# Minibinder design against a Verrucomicrobiae winged helix-turn-helix regulator

The surface covered by the binder ran from a helical face of the target onto the neighboring strands, mixing lysines and arginines with small polar and hydrophobic side chains. The target was a winged helix-turn-helix transcriptional regulator from Verrucomicrobiae, possibly one domain of it, and the binder was a 67-residue miniprotein. All structures and binding effects described here were inferred by computation, not observed.

Target sequence: MRSIKKSPIVVTSPPPKQKLSRPALEKVAGIFSAFADATRLSILQELRGGRLSVGELVANLGTSQANISKHLKLLHQAGLLTREREGLQVFYKVSEDSVYEMCQFACKRLNENAQASITEDYFI

Starting binder sequence: SDEEEEDWRFTLRELLGAVEEGADKQSKEDLRWMEGFFEEVIEKSKDPELRRLARQALRRVRKALRQ

At the start, the binder's first helix reached both the target's helical face and its strands, while the second helix lay against target Ser64, Ala66, Lys70 and Lys73. Each design was made from the best design so far and compared with it. All swaps are in the binder.

Design 1. W8F and R13L changed the first helix, where Trp8 grazed target Lys73 and Arg13 sat close to the like charge of target Arg85. The pair was predicted to improve binding and was carried forward. Phe8 made no steady contact, while Leu13 rested against target Arg85 and Val90. Binder Phe10, Glu14 and Leu15 gained contacts with target Glu84, Val90 and Ser69, respectively, and binder Thr11 loosened from Lys73. Replacing charge repulsion with hydrophobic packing probably helped, although neither swap was tested alone.

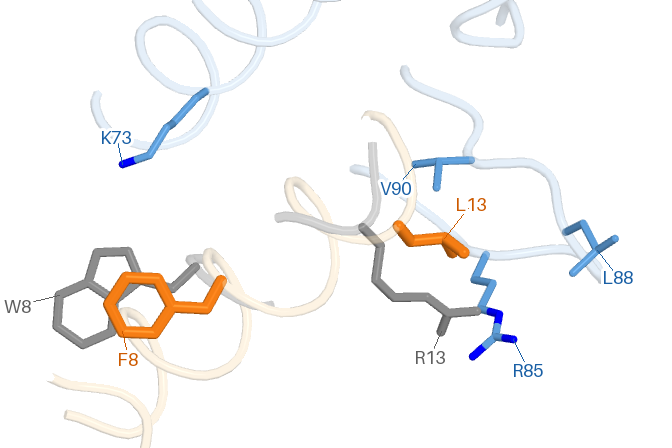
W8F and R13L near target Lys73, Arg85, Leu88 and Val90, with old side chains in gray, new ones in orange and target residues in blue. Each close-up shows one of several predicted models, with close polar atoms joined by dashes; the description keeps to bonds found in a majority of the models.

Design 2. D7E lengthened a first-helix aspartate that formed salt bridges with target Lys73 and Arg83 and a hydrogen bond with Gln77. The result was a large predicted loss. Glu7 kept the Arg83 bridge and still touched Lys73, but lost the bridge to that lysine and hydrogen-bonded to His76 instead of Gln77. The extra methylene apparently moved the carboxylate away from the spot where it could serve both positive charges.

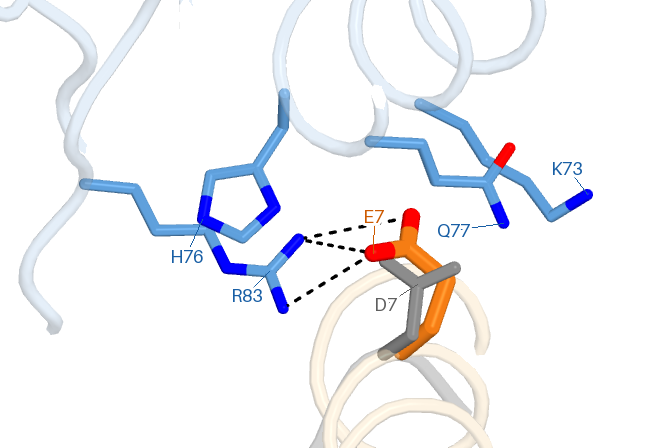
D7E with target Lys73, His76, Gln77 and Arg83.

Design 3. F10K and L13F altered the residues facing the target's strands. Phe10 lay across target Arg83, Glu84, Arg85 and Val90, with Leu13 beside it on Arg85 and Val90. Together the swaps were computed to be highly unfavorable, and the binder could not be placed reliably. A lysine near the arginines may have been repelled, or the larger ring at position 13 may have fitted poorly.

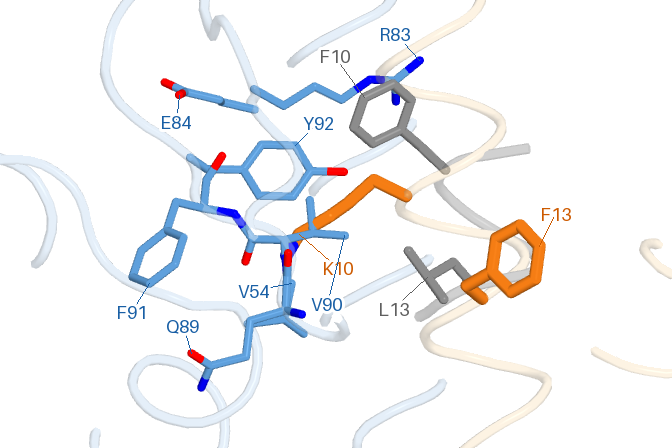
F10K and L13F overlaid on the earlier design's pose, near target Arg83, Glu84, Val90 and Tyr92.

Design 4. E14D shortened a first-helix glutamate that touched target Val54, Ser69, Val90 and Tyr92 and hydrogen-bonded to Ser69, Tyr92 and the Gln65 backbone. This design was less likely to bind, by the model. Asp14 kept most of these interactions but lost the Ser69 hydrogen bond and the Val90 contact, suggesting that the site needed glutamate's reach.

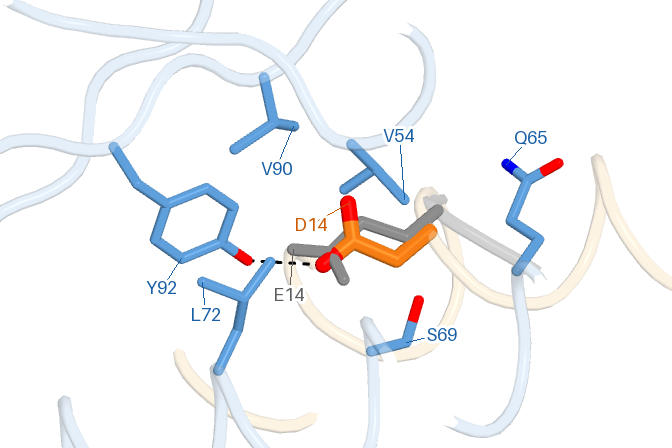
E14D with target Val54, Gln65, Ser69, Val90 and Tyr92.

Design 5. L15M replaced a first-helix leucine that sat against target Ala66 and Ser69. It was predicted to impair binding severely. Met15 kept both contacts and also reached target Lys70, while binder Asp30 lost touch with Ala66. The longer, unbranched chain may have disturbed the fit around that alanine, but the contacts did not explain so large an effect.

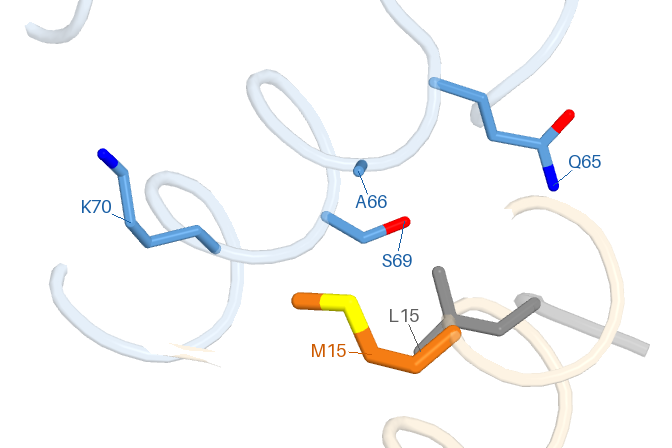
L15M with target Gln65, Ala66, Ser69 and Lys70.

Design 6. D7Q neutralized the aspartate that bridged target Lys73 and Arg83, and W33D replaced a second-helix tryptophan lying against target Lys70 and Lys73. The combination was predicted to be strongly deleterious, and no dependable binding arrangement emerged. Glutamine cannot form salt bridges, and aspartate offers little surface to the lysines' hydrocarbon stems, so either swap could have been responsible.

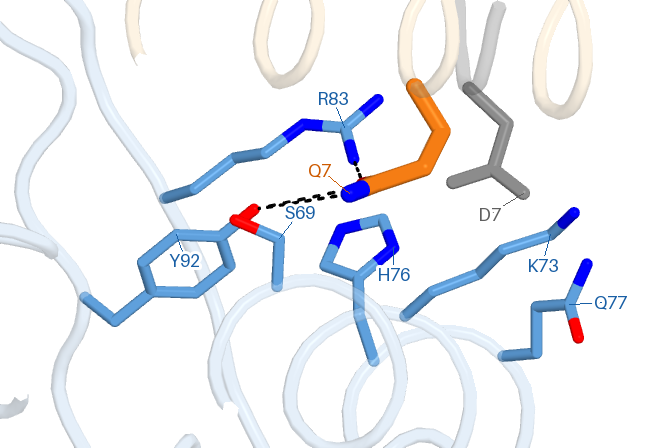
D7Q with target Lys73, His76, Gln77 and Arg83.

Design 7. F10H changed the ring lying on the target's strands, and D30W replaced a second-helix aspartate that hydrogen-bonded to target Ser64 and touched Ala66. By the model, this design was far less likely to bind, and its position on the target was uncertain. Histidine is smaller and more polar than phenylalanine, and tryptophan may have crowded the Ser64 site, but their effects could not be separated.

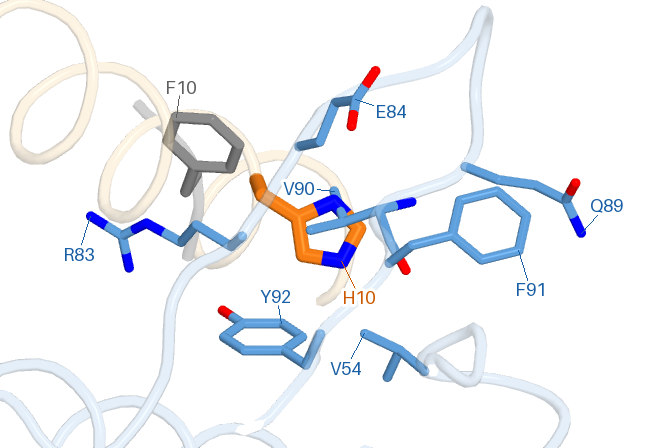
F10H overlaid on the earlier design's pose, near target Arg83, Glu84, Val90 and Tyr92.

Design 8. Q26T changed a binder loop residue that only brushed target Ser64. The swap was computed to be unfavorable. Thr26 made similarly faint contact with Ala66 instead, which offered no clear explanation.

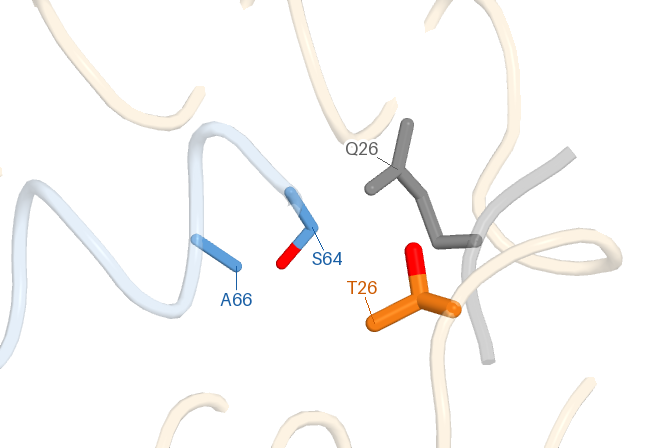
Q26T with target Ser64 and Ala66.

Design 9. W33Y put a smaller aromatic in place of the tryptophan spanning target Lys70 and Lys73. A predicted loss followed. Tyr33 reached only Lys70. Target Lys73 also lost its salt bridge with binder Asp7 and its contact with binder Phe37, and binder Glu14 parted from target Val90. The broad indole ring may have helped hold Lys73 in place for its other partners.

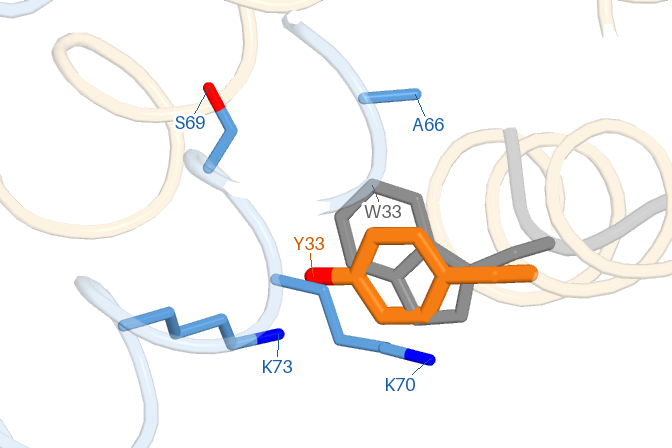
W33Y with target Ala66, Ser69, Lys70 and Lys73.

Design 10. D30K reversed the charge of the aspartate beside target Ser64 and Ala66. It was predicted to be highly deleterious, leaving no trustworthy model of the complex. Lysine cannot accept a hydrogen bond from serine as aspartate can, and its long, positive side chain probably suited this small site on a basic surface poorly.

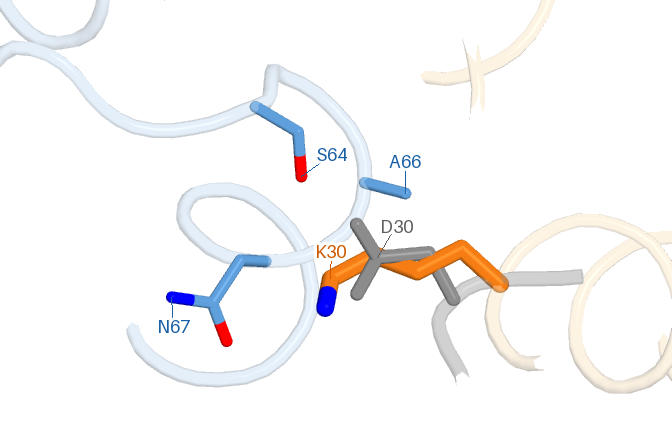
D30K with target Ser64, Ala66 and Asn67.

Design 11. D30E kept the charge but lengthened the same residue, the partner of target Ser64 and Ala66. This was predicted to impair binding. Glu30 retained both the hydrogen bond and the alanine contact, so no missing interaction accounted for the result. A longer, more flexible chain may have been costlier to hold in place.

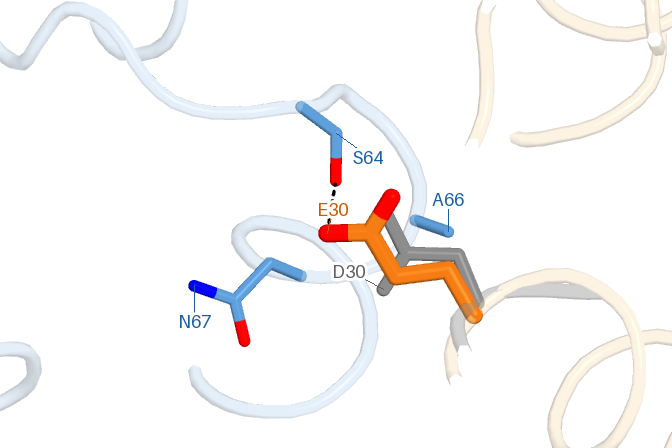
D30E with target Ser64, Ala66 and Asn67.

Design 12. F10L removed the ring over the target's strands, while E14Y replaced the glutamate bonded to target Gln65, Ser69 and Tyr92. The pair gave a large predicted loss, and the binder's placement became unreliable. A bulky tyrosine was unlikely to reproduce the carboxylate's hydrogen bonds, and leucine lacked a flat face for the arginines, so both may have contributed.

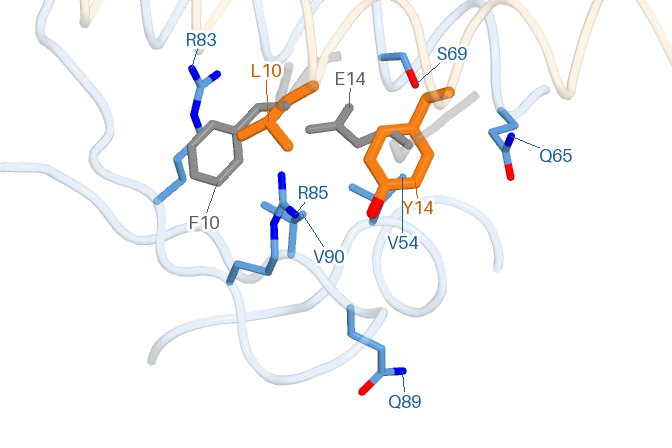
F10L and E14Y with target Val54, Gln65, Ser69, Arg83, Arg85 and Val90.

Design 13. F10W enlarged the ring on the target's strands, and L13P replaced the leucine touching target Arg85 and Val90. The design was computed to be unfavorable. Trp10 covered the same residues as phenylalanine had, but Pro13 made no lasting contact. Binder Glu14 lost its packing against target Val90 and Tyr92, and binder Leu15 drew away from Ser69. Proline may have distorted the helix, though tryptophan's own effect remained unknown.

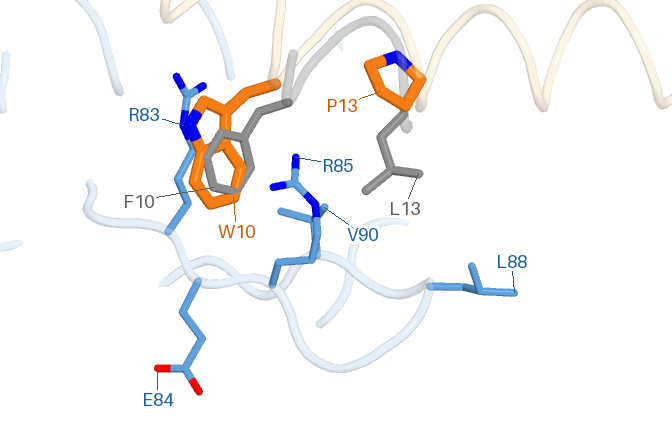
F10W and L13P with target Arg83, Glu84, Arg85, Leu88 and Val90.

Design 14. F10Y added a hydroxyl to the ring lying across target Arg83, Glu84, Arg85 and Val90. It was predicted to be beneficial, and this became the best design so far. Tyr10 touched the same residues, so the contacts alone did not explain the gain. Tyrosine plausibly preserved the aromatic packing while offering a polar tip to a partly polar surface.

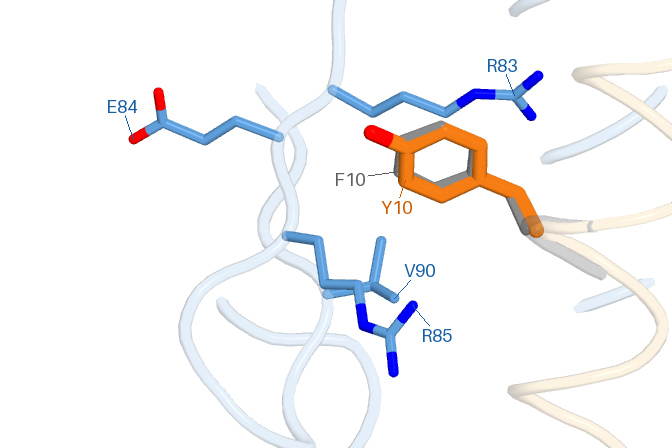
F10Y with target Arg83, Glu84, Arg85 and Val90.

Design 15. R9A replaced a first-helix arginine with no steady target contact, and E29Q neutralized a second-helix glutamate that skimmed target Lys70. The result was a predicted gain, and both swaps were kept. Neither new residue held a contact with the target. Any benefit was probably indirect, perhaps through helix stability or charge distribution, and could not be assigned to one swap.

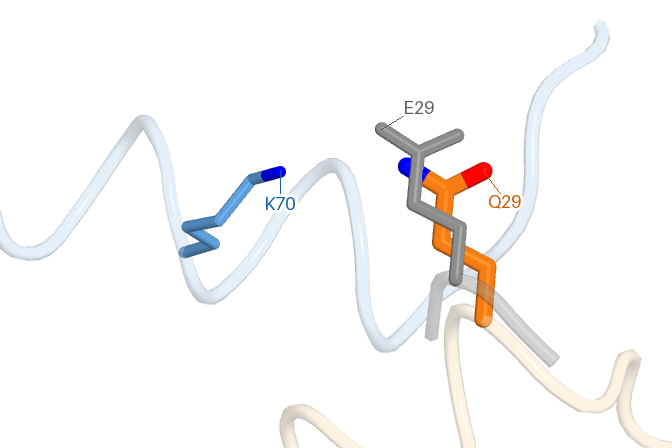
E29Q with target Lys70.

Design 16. D7E again lengthened the aspartate engaging target Lys73, Gln77 and Arg83, this time alongside T11A at a first-helix threonine that lightly touched Lys73. Binding was predicted to be greatly impaired, and the model found no convincing placement. This agreed with D7E alone in design 2, and the smaller residue at position 11 evidently did not compensate.

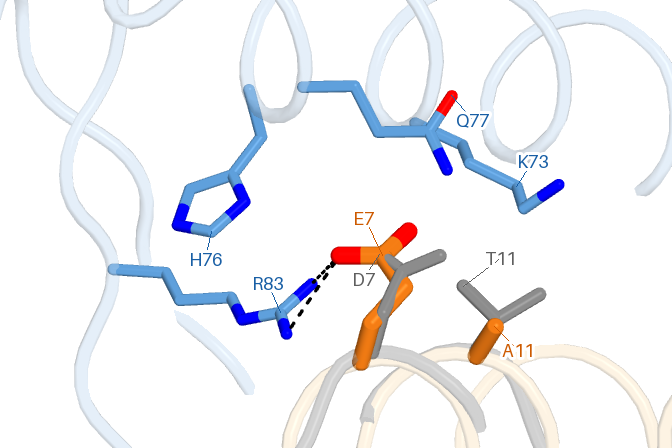
D7E and T11A with target Lys73, His76, Gln77 and Arg83.

Design 17. E14Q exchanged an acid for an amide at the glutamate that hydrogen-bonded to target Ser69, Tyr92 and the Gln65 backbone. By the model, it was less likely to bind. Gln14 kept only the Val54 contact and the Ser69 hydrogen bond. Together with E14D, this suggested that the site needed both the length and the carboxylate, whose oxygens can both accept hydrogen bonds.

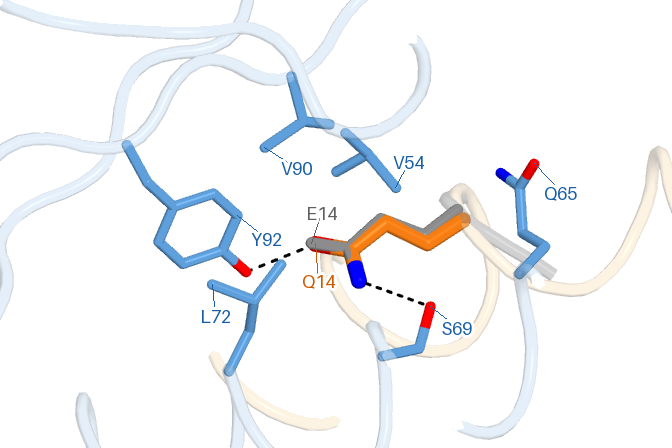
E14Q with target Val54, Gln65, Ser69, Val90 and Tyr92.

The best design overall was design 15, carrying W8F, R9A, F10Y, R13L and E29Q. It was predicted to bind far better than the start, and its interface was modelled with confidence. In that model, binder Tyr10 also hydrogen-bonded to the backbone of target Arg85, while binder Trp33 lay against Lys70 and left the packing against Lys73 to binder Phe37.

Final binder sequence: SDEEEEDFAYTLLELLGAVEEGADKQSKQDLRWMEGFFEEVIEKSKDPELRRLARQALRRVRKALRQ

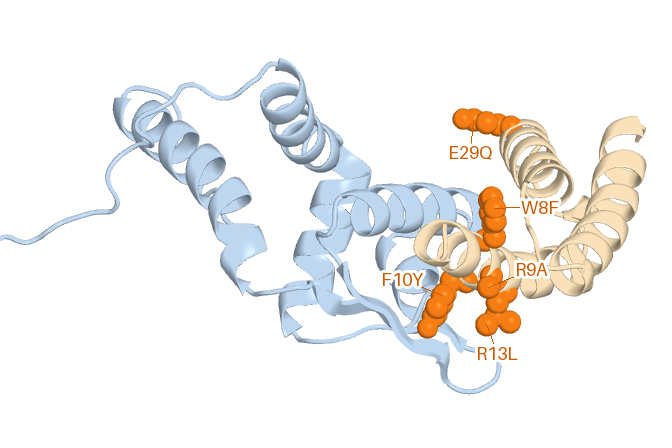
The final complex, with the target in pale blue, the binder in pale orange and side chains that differ from the start as orange spheres.

The predictions favored three precisely sized acids on the binder: Asp7 between target Lys73 and Arg83, Glu14 among target Gln65, Ser69 and Tyr92, and Asp30 at target Ser64. Over the target's strands they favored an aromatic at position 10, with tyrosine preferred to phenylalanine, and a hydrophobic leucine at position 13, although that was never tested alone. On the helical face they favored Leu15 against target Ala66 and the broad ring of Trp33 by the lysines. Binder Met34 and Phe37 also contacted this face but were never varied. The predictions argued against resizing any of the three acids, neutralizing Glu14, putting a positive charge at position 30, and using methionine at 15, threonine at 26 or tyrosine at 33. With less certainty, they also disfavored positive charge near the target's arginines and proline within the first helix.